The target was a peptidase C39-like domain-containing protein from Acidobacteriota.

Target sequence: MPSNINHWVPTEGLGQKTFQQCWYASYRMIYWSLGKNIDSVKTKLETVIDFPEAMKEGLLDNDYMKCATALGFDAWLGKHFNQKRGWSDVGMSDGAEALYAVLKKGPVWVSRKNDSGSFHITVLRGYDDSDGYFVYNNPYPGPKDAVVQRMRSDFYARGITYAAGSVQRSRK

Starting binder sequence: MRKATEEELEEAAEEFKEYLEKMKGVDPTHEELMREHNKLIEKREKEGVDSEDLRSFLFDNVFYGALEDLEKFKRQ

Predicted complex (target, then binder):
């Protein structure tokens, strides 16, 4: 039985400023939760991606791995988590179980694809063992605060973007 | 109230997509999109379905994308 997880990840002042900046807000929330200087997210990333373009138009999935490496994050191929089939013996899909294993060690930057094909990044932070829901910070609606939301674990996982780096977590 | 089944969530999402298809060329406002979103949720609430999953599922699968499309349209 997967046990309860509740990582502290702040929301105040950490919402996304534009629709194109969910990735940036989510990195800042994780850095803050780790006690790191959130201003360093920008300084680290501007050396490895076209940061002004990403802030204006959104982060390209081809850049996910570069961001993870620059920020000191482990990263996974998202396709491994976006699996629709099967409920496990514990009420989780295979993809949700894999994501739970990542979540056990800290908050997770997660890229999820909507039906229009665009990406939205959220910060997975918890698992409620009373009902099998993932708990995450959504940087929308911003621009001030992120909000805490909940979704059934298999629904959350099956939305994950296929690309490499769609799931990221700080090393240790 | 009871939790939505997967089929009920997918049906709600498809209903919202059908609405968006009808609204092609009309360019609904954010408020009109929100009203339709809420209507679909309220319909299921009247049937005894808890709204937490409906809100999260509809947001992530359809509503956020519709808002993003509206925002892109304004920038052009």
């Amino acid at each position: 039985m997967p046990s309860n997880i509740n990582h502290w990840v702040p929301t105040e002042g950490l919402g996304q400023k534009t629709f194109q900046q969910c990735w940036y807000a989510s990195y800042r929330m994780i850095y803050w939760s780790l006690g790191k200087n959130i201003d360093s997210v920008k300084t680290k990333l501007e050396t490895v991606i076209d940061f002004p373009e990403a802030m204006k138009e959104g982060l390209l999935d081809n850049d996910y791995m570069k961001c993870a490496t620059a920020l000191g994050f482990d990263a996974w191929l998202g396709k491994h988590f976006n699996q629709k089939r099967g409920w496990s013996d514990v009420g989780m899909s295979d993809g949700a179980e894999a994501l739970y294993a990542v979540l056990k060690k800290g908050p997770v930057w997660v890229s999820r694809k909507n039906d229009s094909g665009s990406f939205h990044i959220t910060v997975l932070r918890g698992y409620d063992d009373s009902d099998g829901y993932f708990v995450y910070n959504n940087p929308y609606p911003g621009p001030k605060d992120a909000v805490v939301q909940r979704m059934r674990s298999d629904f959350y996982a099956r939305g994950i973007t296929y690309a490499a780096g769609s799931v990221q977590r700080s090393r240790k | 109230m009871r939790k939505a089944t997967e089929e009920e969530l997918e049906e709600a999402a498809e209903e919202f997509k059908e609405y968006l298809e009808k609204m092609k060329g009309v360019d609904p406002t954010h408020e009109e999109l929100m009203r339709e979103h809420n209507k679909l949720i309220e319909k299921r609430e009247k049937e005894g379905v808890d709204s937490e999953d409906l809100r999260s599922f509809l947001f992530d699968n359809v509503f956020y994308g519709a808002l993003e499309d509206l925002e892109k349209f304004k920038r052009q």

All structures and binding effects described here, however credible, were computed rather than measured.

## Candidate 1: E52K

The first candidate reversed the charge of E52, in the binder's third helix, which lay against target Y133 and R150 and formed a salt bridge with the latter. E52K appeared to impair predicted binding. No reliable binding geometry emerged, plausibly because lysine replaced an attraction to R150 with repulsion. The starting binder remained the working design.

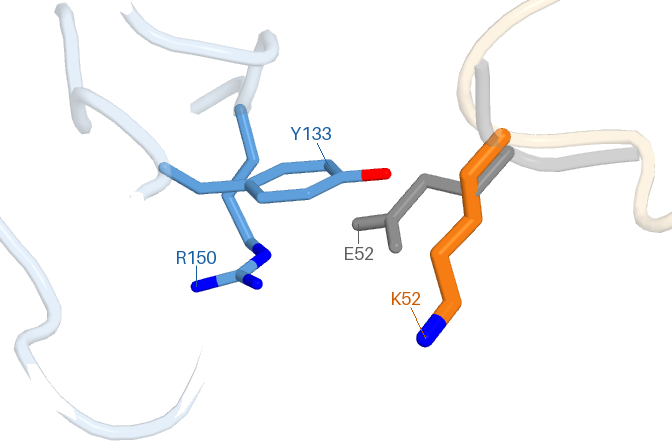
E52K beside target Y133 and R150, with the old side chain in gray, the new one in orange and target residues in blue. The close-ups each come from a single predicted structure, whose polar contacts are dashed; a bond that most other predictions lack is treated as absent in the text.

## Candidate 2: K72R

Binder K72, near the end of the third helix, had no lasting contact with the target. Carrying K72R, the binder was predicted to bind more readily. The arginine rested against target Q20 and engaged target E57 through both a salt bridge and a backbone hydrogen bond, probably helped by its broad guanidinium group. This candidate became the working design.

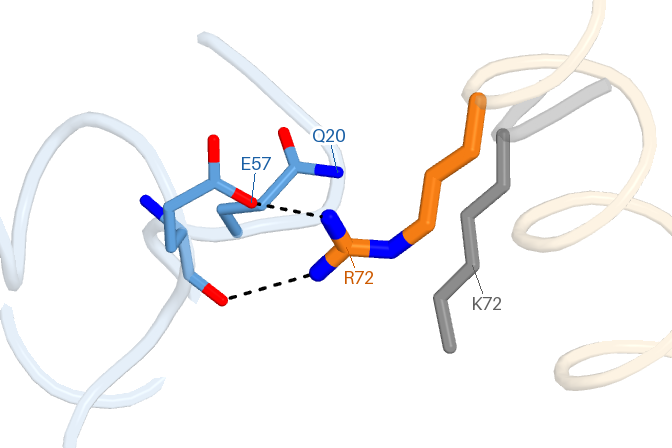
K72R with target Q20 and E57.

## Candidate 3: K17E

In the binder's first helix, K17 lay against target D115 and formed a salt bridge with it. With K17E in place, the modelled engagement was worse than that of the working design. The binder could not be placed with confidence, as might be expected if two carboxylates now faced each other. K17 was retained.

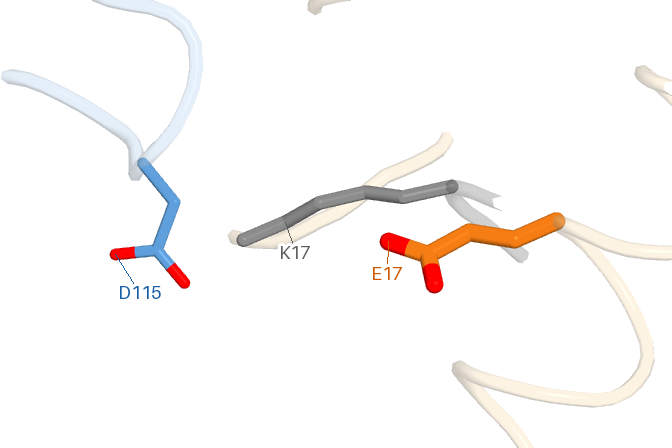
K17E near target D115.

## Candidate 4: S56T

Binder S56, in the third helix, hydrogen-bonded to the backbone of target R150 and sat against M151. S56T appeared to improve predicted binding. The threonine only grazed target Y136, Q149, R150 and M151, while binder K3 gained a salt bridge to D131 but also approached the like-charged R150, and binder F57 settled against F155. The local contacts did not explain the gain, which may have reflected a small shift in seating. S56T joined the working design.

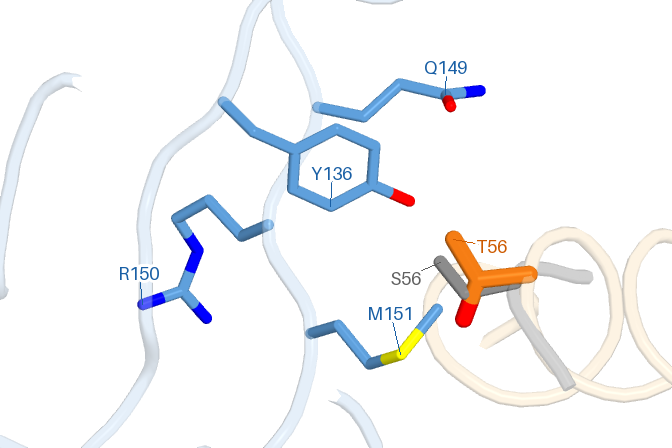
S56T among target Y136, Q149, R150 and M151.

## Candidate 5: F59N

The ring of binder F59, one turn further along, rested on target H120 and Y140. Bearing F59N, the binder was expected to bind far less readily. No dependable arrangement of the complex was found. A small polar amide presumably could not replace the broad surface that phenylalanine offered these rings, and F59 was kept.

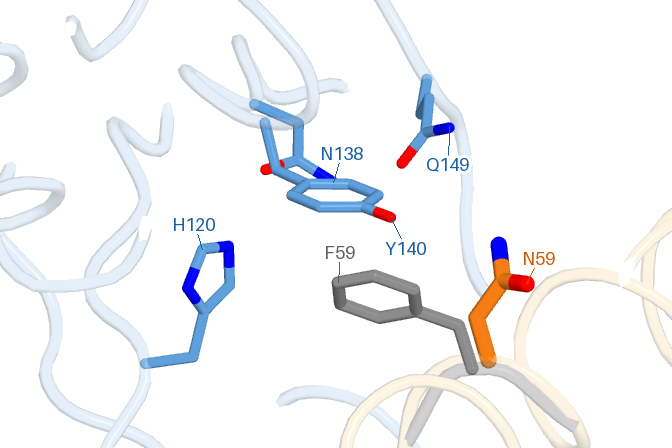
F59N with target H120, N138, Y140 and Q149.

## Candidate 6: D53T

Binder D53, early in the third helix, lay against target Y133 and hydrogen-bonded to it. With D53T in place, computed engagement fell far below that of the working design. The binder's placement became uncertain, suggesting that a neutral, branched side chain was a poor substitute for a carboxylate beside this tyrosine. The edit was discarded.

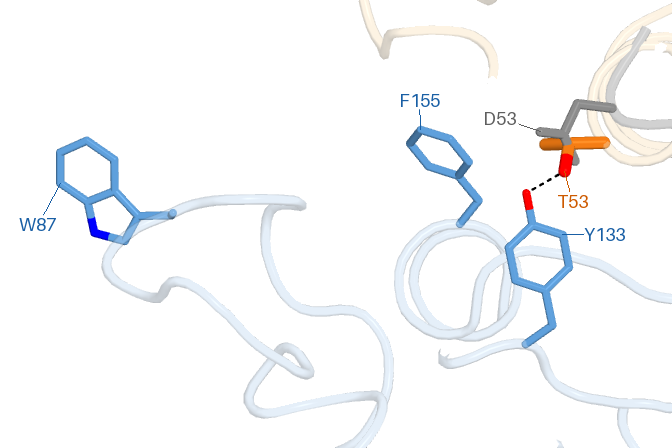
D53T near target W87, Y133 and F155.

## Candidate 7: K3L

In the binder's N-terminal loop, K3 formed a salt bridge with target D131, hydrogen-bonded to and lay along Y133, and sat near the like-charged R150. K3L appeared to impair predicted binding severely. Leucine merely brushed Y133 and R152. Although binder A4 gained a backbone hydrogen bond and D53 a salt bridge, both to target R152, these apparently did not offset the loss of lysine's polar contacts. K3 stayed.

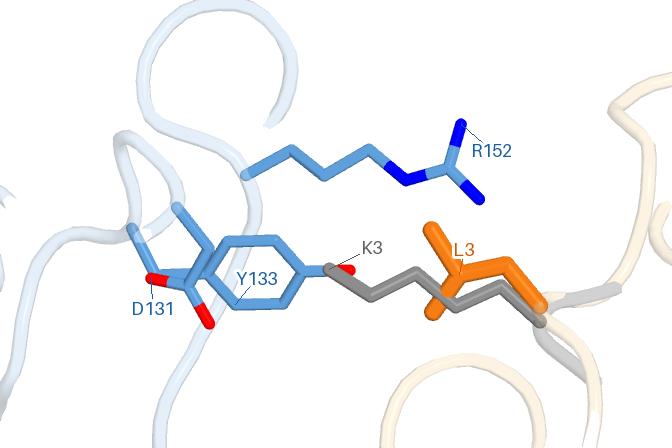
K3L with target D131, Y133 and R152.

## Candidate 8: R75A

Binder R75, at the end of the third helix, formed a salt bridge with target E57 and a hydrogen bond to the backbone of target K56. Given R75A, the binder was predicted to bind less readily. Alanine made no persistent contact, and a new backbone hydrogen bond between binder D60 and target N114 seemingly did not compensate. R75 was retained, its length and charge likely suiting this site.

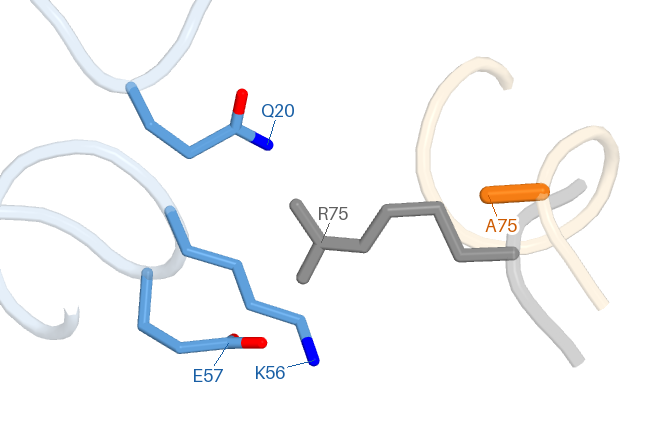
R75A near target Q20, K56 and E57.

## Candidate 9: G65L

Binder G65, midway along the third helix, only skimmed target N114, S116 and S118. With G65L in place, modelled engagement was much worse than that of the working design. Leucine pressed against S116, while binder K17 lost its salt bridge to D115 and R75 its hydrogen bond to the target K56 backbone. The added bulk probably pushed the partners apart, and glycine was kept.

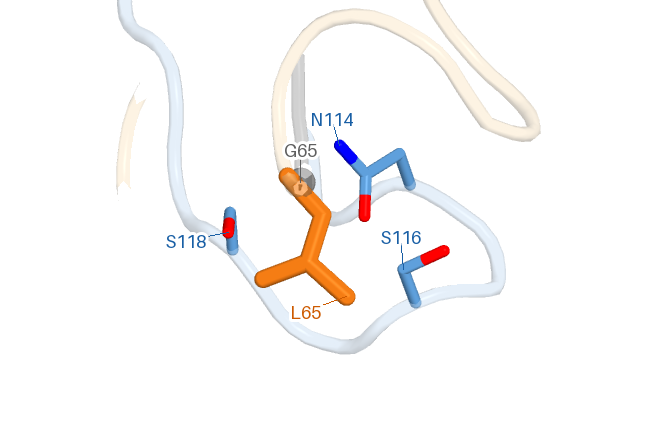
G65L facing target N114, S116 and S118.

## Candidate 10: E6Q

In the working design, E6 of the binder's first helix made only glancing contact with target W87. E6Q appeared to weaken predicted binding. Glutamine lightly touched target R152, F155 and R158; binder H30 gained a hydrogen bond to Y140, and the K17 salt bridge to D115 disappeared. A negative charge may have been useful near these arginines, although the contacts left the cause unclear. The edit was dropped.

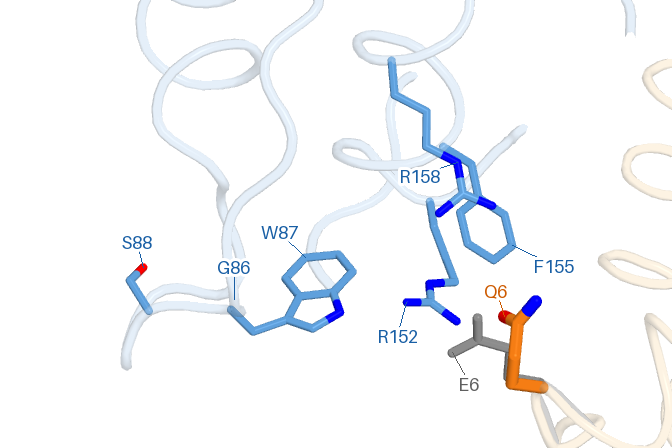
E6Q near target W87, R152, F155 and R158.

## Candidate 11: Y64V

Binder Y64, in the third helix, nestled against target F19, H120 and Y140 and hydrogen-bonded to H120. Carrying Y64V, the binder was expected to bind much less readily. Valine reached only F19, and binder R75 lost its hydrogen bond to the target K56 backbone. New contacts from binder H30 and F63 to Y140, and from T56 to Q149, apparently could not replace a large ring filling this aromatic site. Y64 remained.

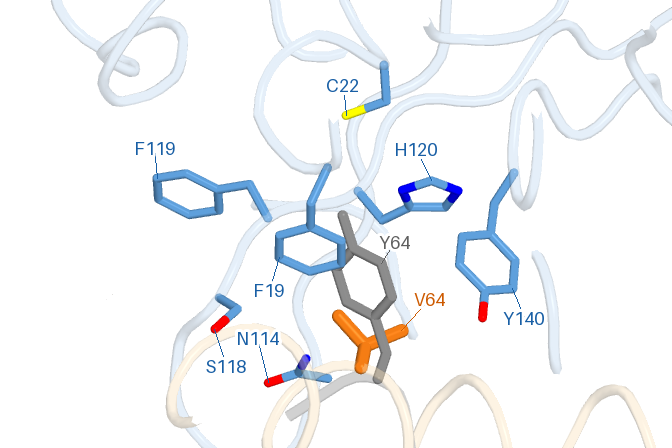
Y64V among target residues including F19, H120 and Y140.

## Candidate 12: E68D

One turn beyond Y64, binder E68 lay against target F19 and hydrogen-bonded to S118. With E68D in place, predicted engagement was about equal to that of the working design. Aspartate kept both interactions and also rested on S118, while binder H30 gained a hydrogen bond to Y140. The shorter acid seemed adequate in this setting, but was not carried forward.

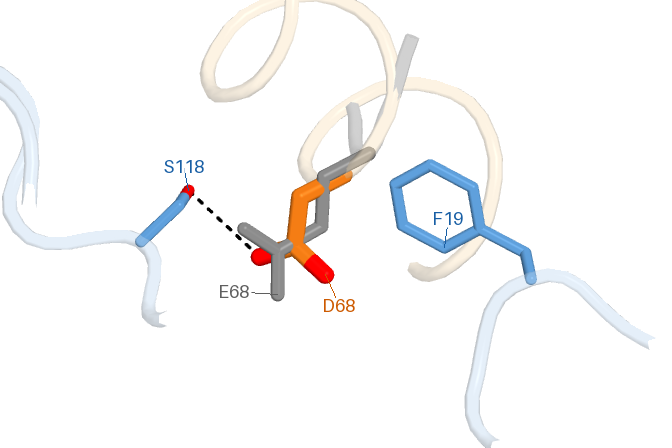
E68D with target F19 and S118.

## Candidate 13: D60E

Binder D60, in the middle of the third helix, formed a salt bridge with target R112. D60E appeared to improve predicted binding greatly. Glutamate preserved the bridge, hydrogen-bonded to target H120 and N138, and lay against M151, so the extra methylene probably brought the carboxylate within reach of further partners. Binder T56 now rested on Q149 and V62 on D115, although E52 no longer lay against R150 and Y64 lost its hydrogen bond to H120. This candidate became the working design.

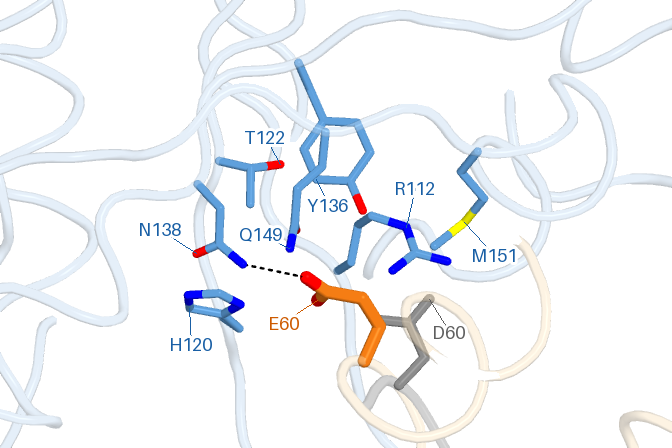
D60E among target residues including R112, H120, N138 and M151.

## Candidate 14: T56E

Binder T56 now sat against target Q149. Bearing T56E, the binder was predicted to bind far less readily. No trustworthy placement was obtained. Since both serine and threonine had been accommodated, the site probably suited a small, neutral side chain better than a long, charged one. T56 was kept.

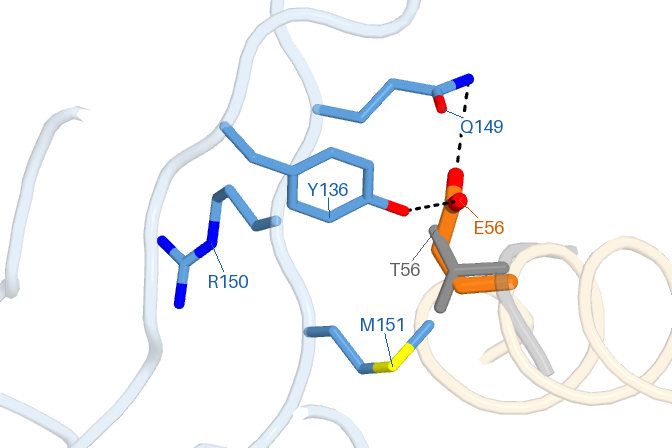
T56E with target Y136, Q149, R150 and M151.

## Candidate 15: R72K

This candidate restored lysine at binder position 72, where arginine touched target Q20 and held both the side chain and backbone of target E57. With R72K in place, computed engagement was far poorer than that of the working design. Lysine kept only the Q20 contact. Binder Y64 regained its hydrogen bond to H120, but F59 left that residue and E60 lost its bonds to H120 and N138. As with K72R, positive charge alone seemed insufficient, and arginine stayed.

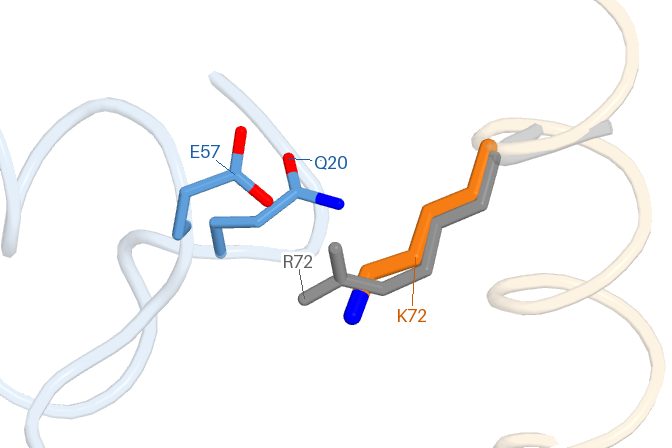
R72K with target Q20 and E57.

## Candidate 16: E68D

E68D was tried again, now alongside E60, in a working design where binder E68 simply lay against target F19. This time it appeared to impair predicted binding sharply. Aspartate still touched F19, but binder E60 lost its hydrogen bonds to H120 and N138, and T56 its contact with Q149. The shorter side chain may have disturbed the seating that E60 required, which would explain its earlier neutrality. E68 was retained.

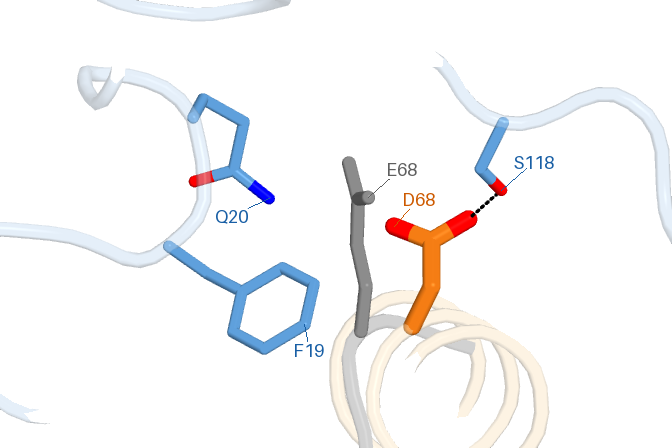
E68D near target F19, Q20 and S118.

## Candidate 17: E52D

Binder E52 still formed its salt bridge with target R150. Given E52D, the binder was expected to bind much less readily. Aspartate made no stable contact; binder T56 left Q149, F59 left H120 and K3 moved away from R150, while Y64 regained its hydrogen bond to H120. Together with E52K, this suggested that the position needed both negative charge and glutamate's reach. The edit was not adopted.

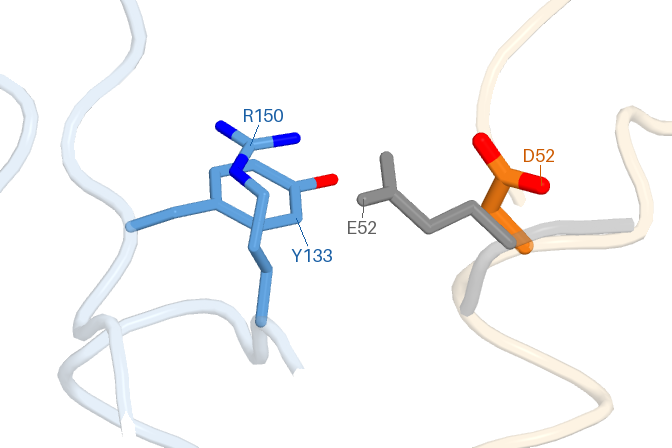
E52D with target Y133 and R150.

## The resulting design and the target's preferences

The best design combined S56T+D60E+K72R. It was predicted to bind far better than the starting binder, with a confidently modelled interface.

Final binder sequence: MRKATEEELEEAAEEFKEYLEKMKGVDPTHEELMREHNKLIEKREKEGVDSEDLRTFLFENVFYGALEDLERFKRQ

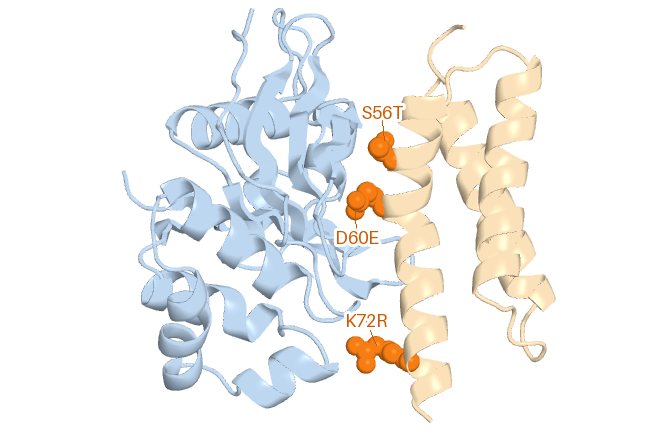
The final complex, with the target in pale blue, the binder in pale orange and side chains that differ from the start as orange spheres.

The predictions favored an interface carried mainly by the binder's third helix. At its center, they called for aromatic rings at binder positions 59 and 64 against target H120 and Y140, with Y64 also reaching F19, and a glutamate at 60 long enough to join R112, H120 and N138. Small residues were preferred nearby: threonine at 56 and glycine at 65.

Around this center, the predictions favored matched charges and hydrogen-bonding partners: binder E52 for target R150, D53 and K3 for Y133, K17 for D115, and arginines at 72 and 75 for target E57. Glutamate was also preferred at binder position 6, which paired with target R158 in the final model, and at 68, beside F19, once E60 was present.

The changes to avoid, on these predictions, were reversing or removing those charges, shrinking the aromatic residues, and placing bulky or long side chains at 56 or 65. Even charge-preserving swaps could be costly, notably lysine at 72 and aspartate at 52, 60 or, alongside E60, 68, suggesting that this target asked for reach and shape as well as charge.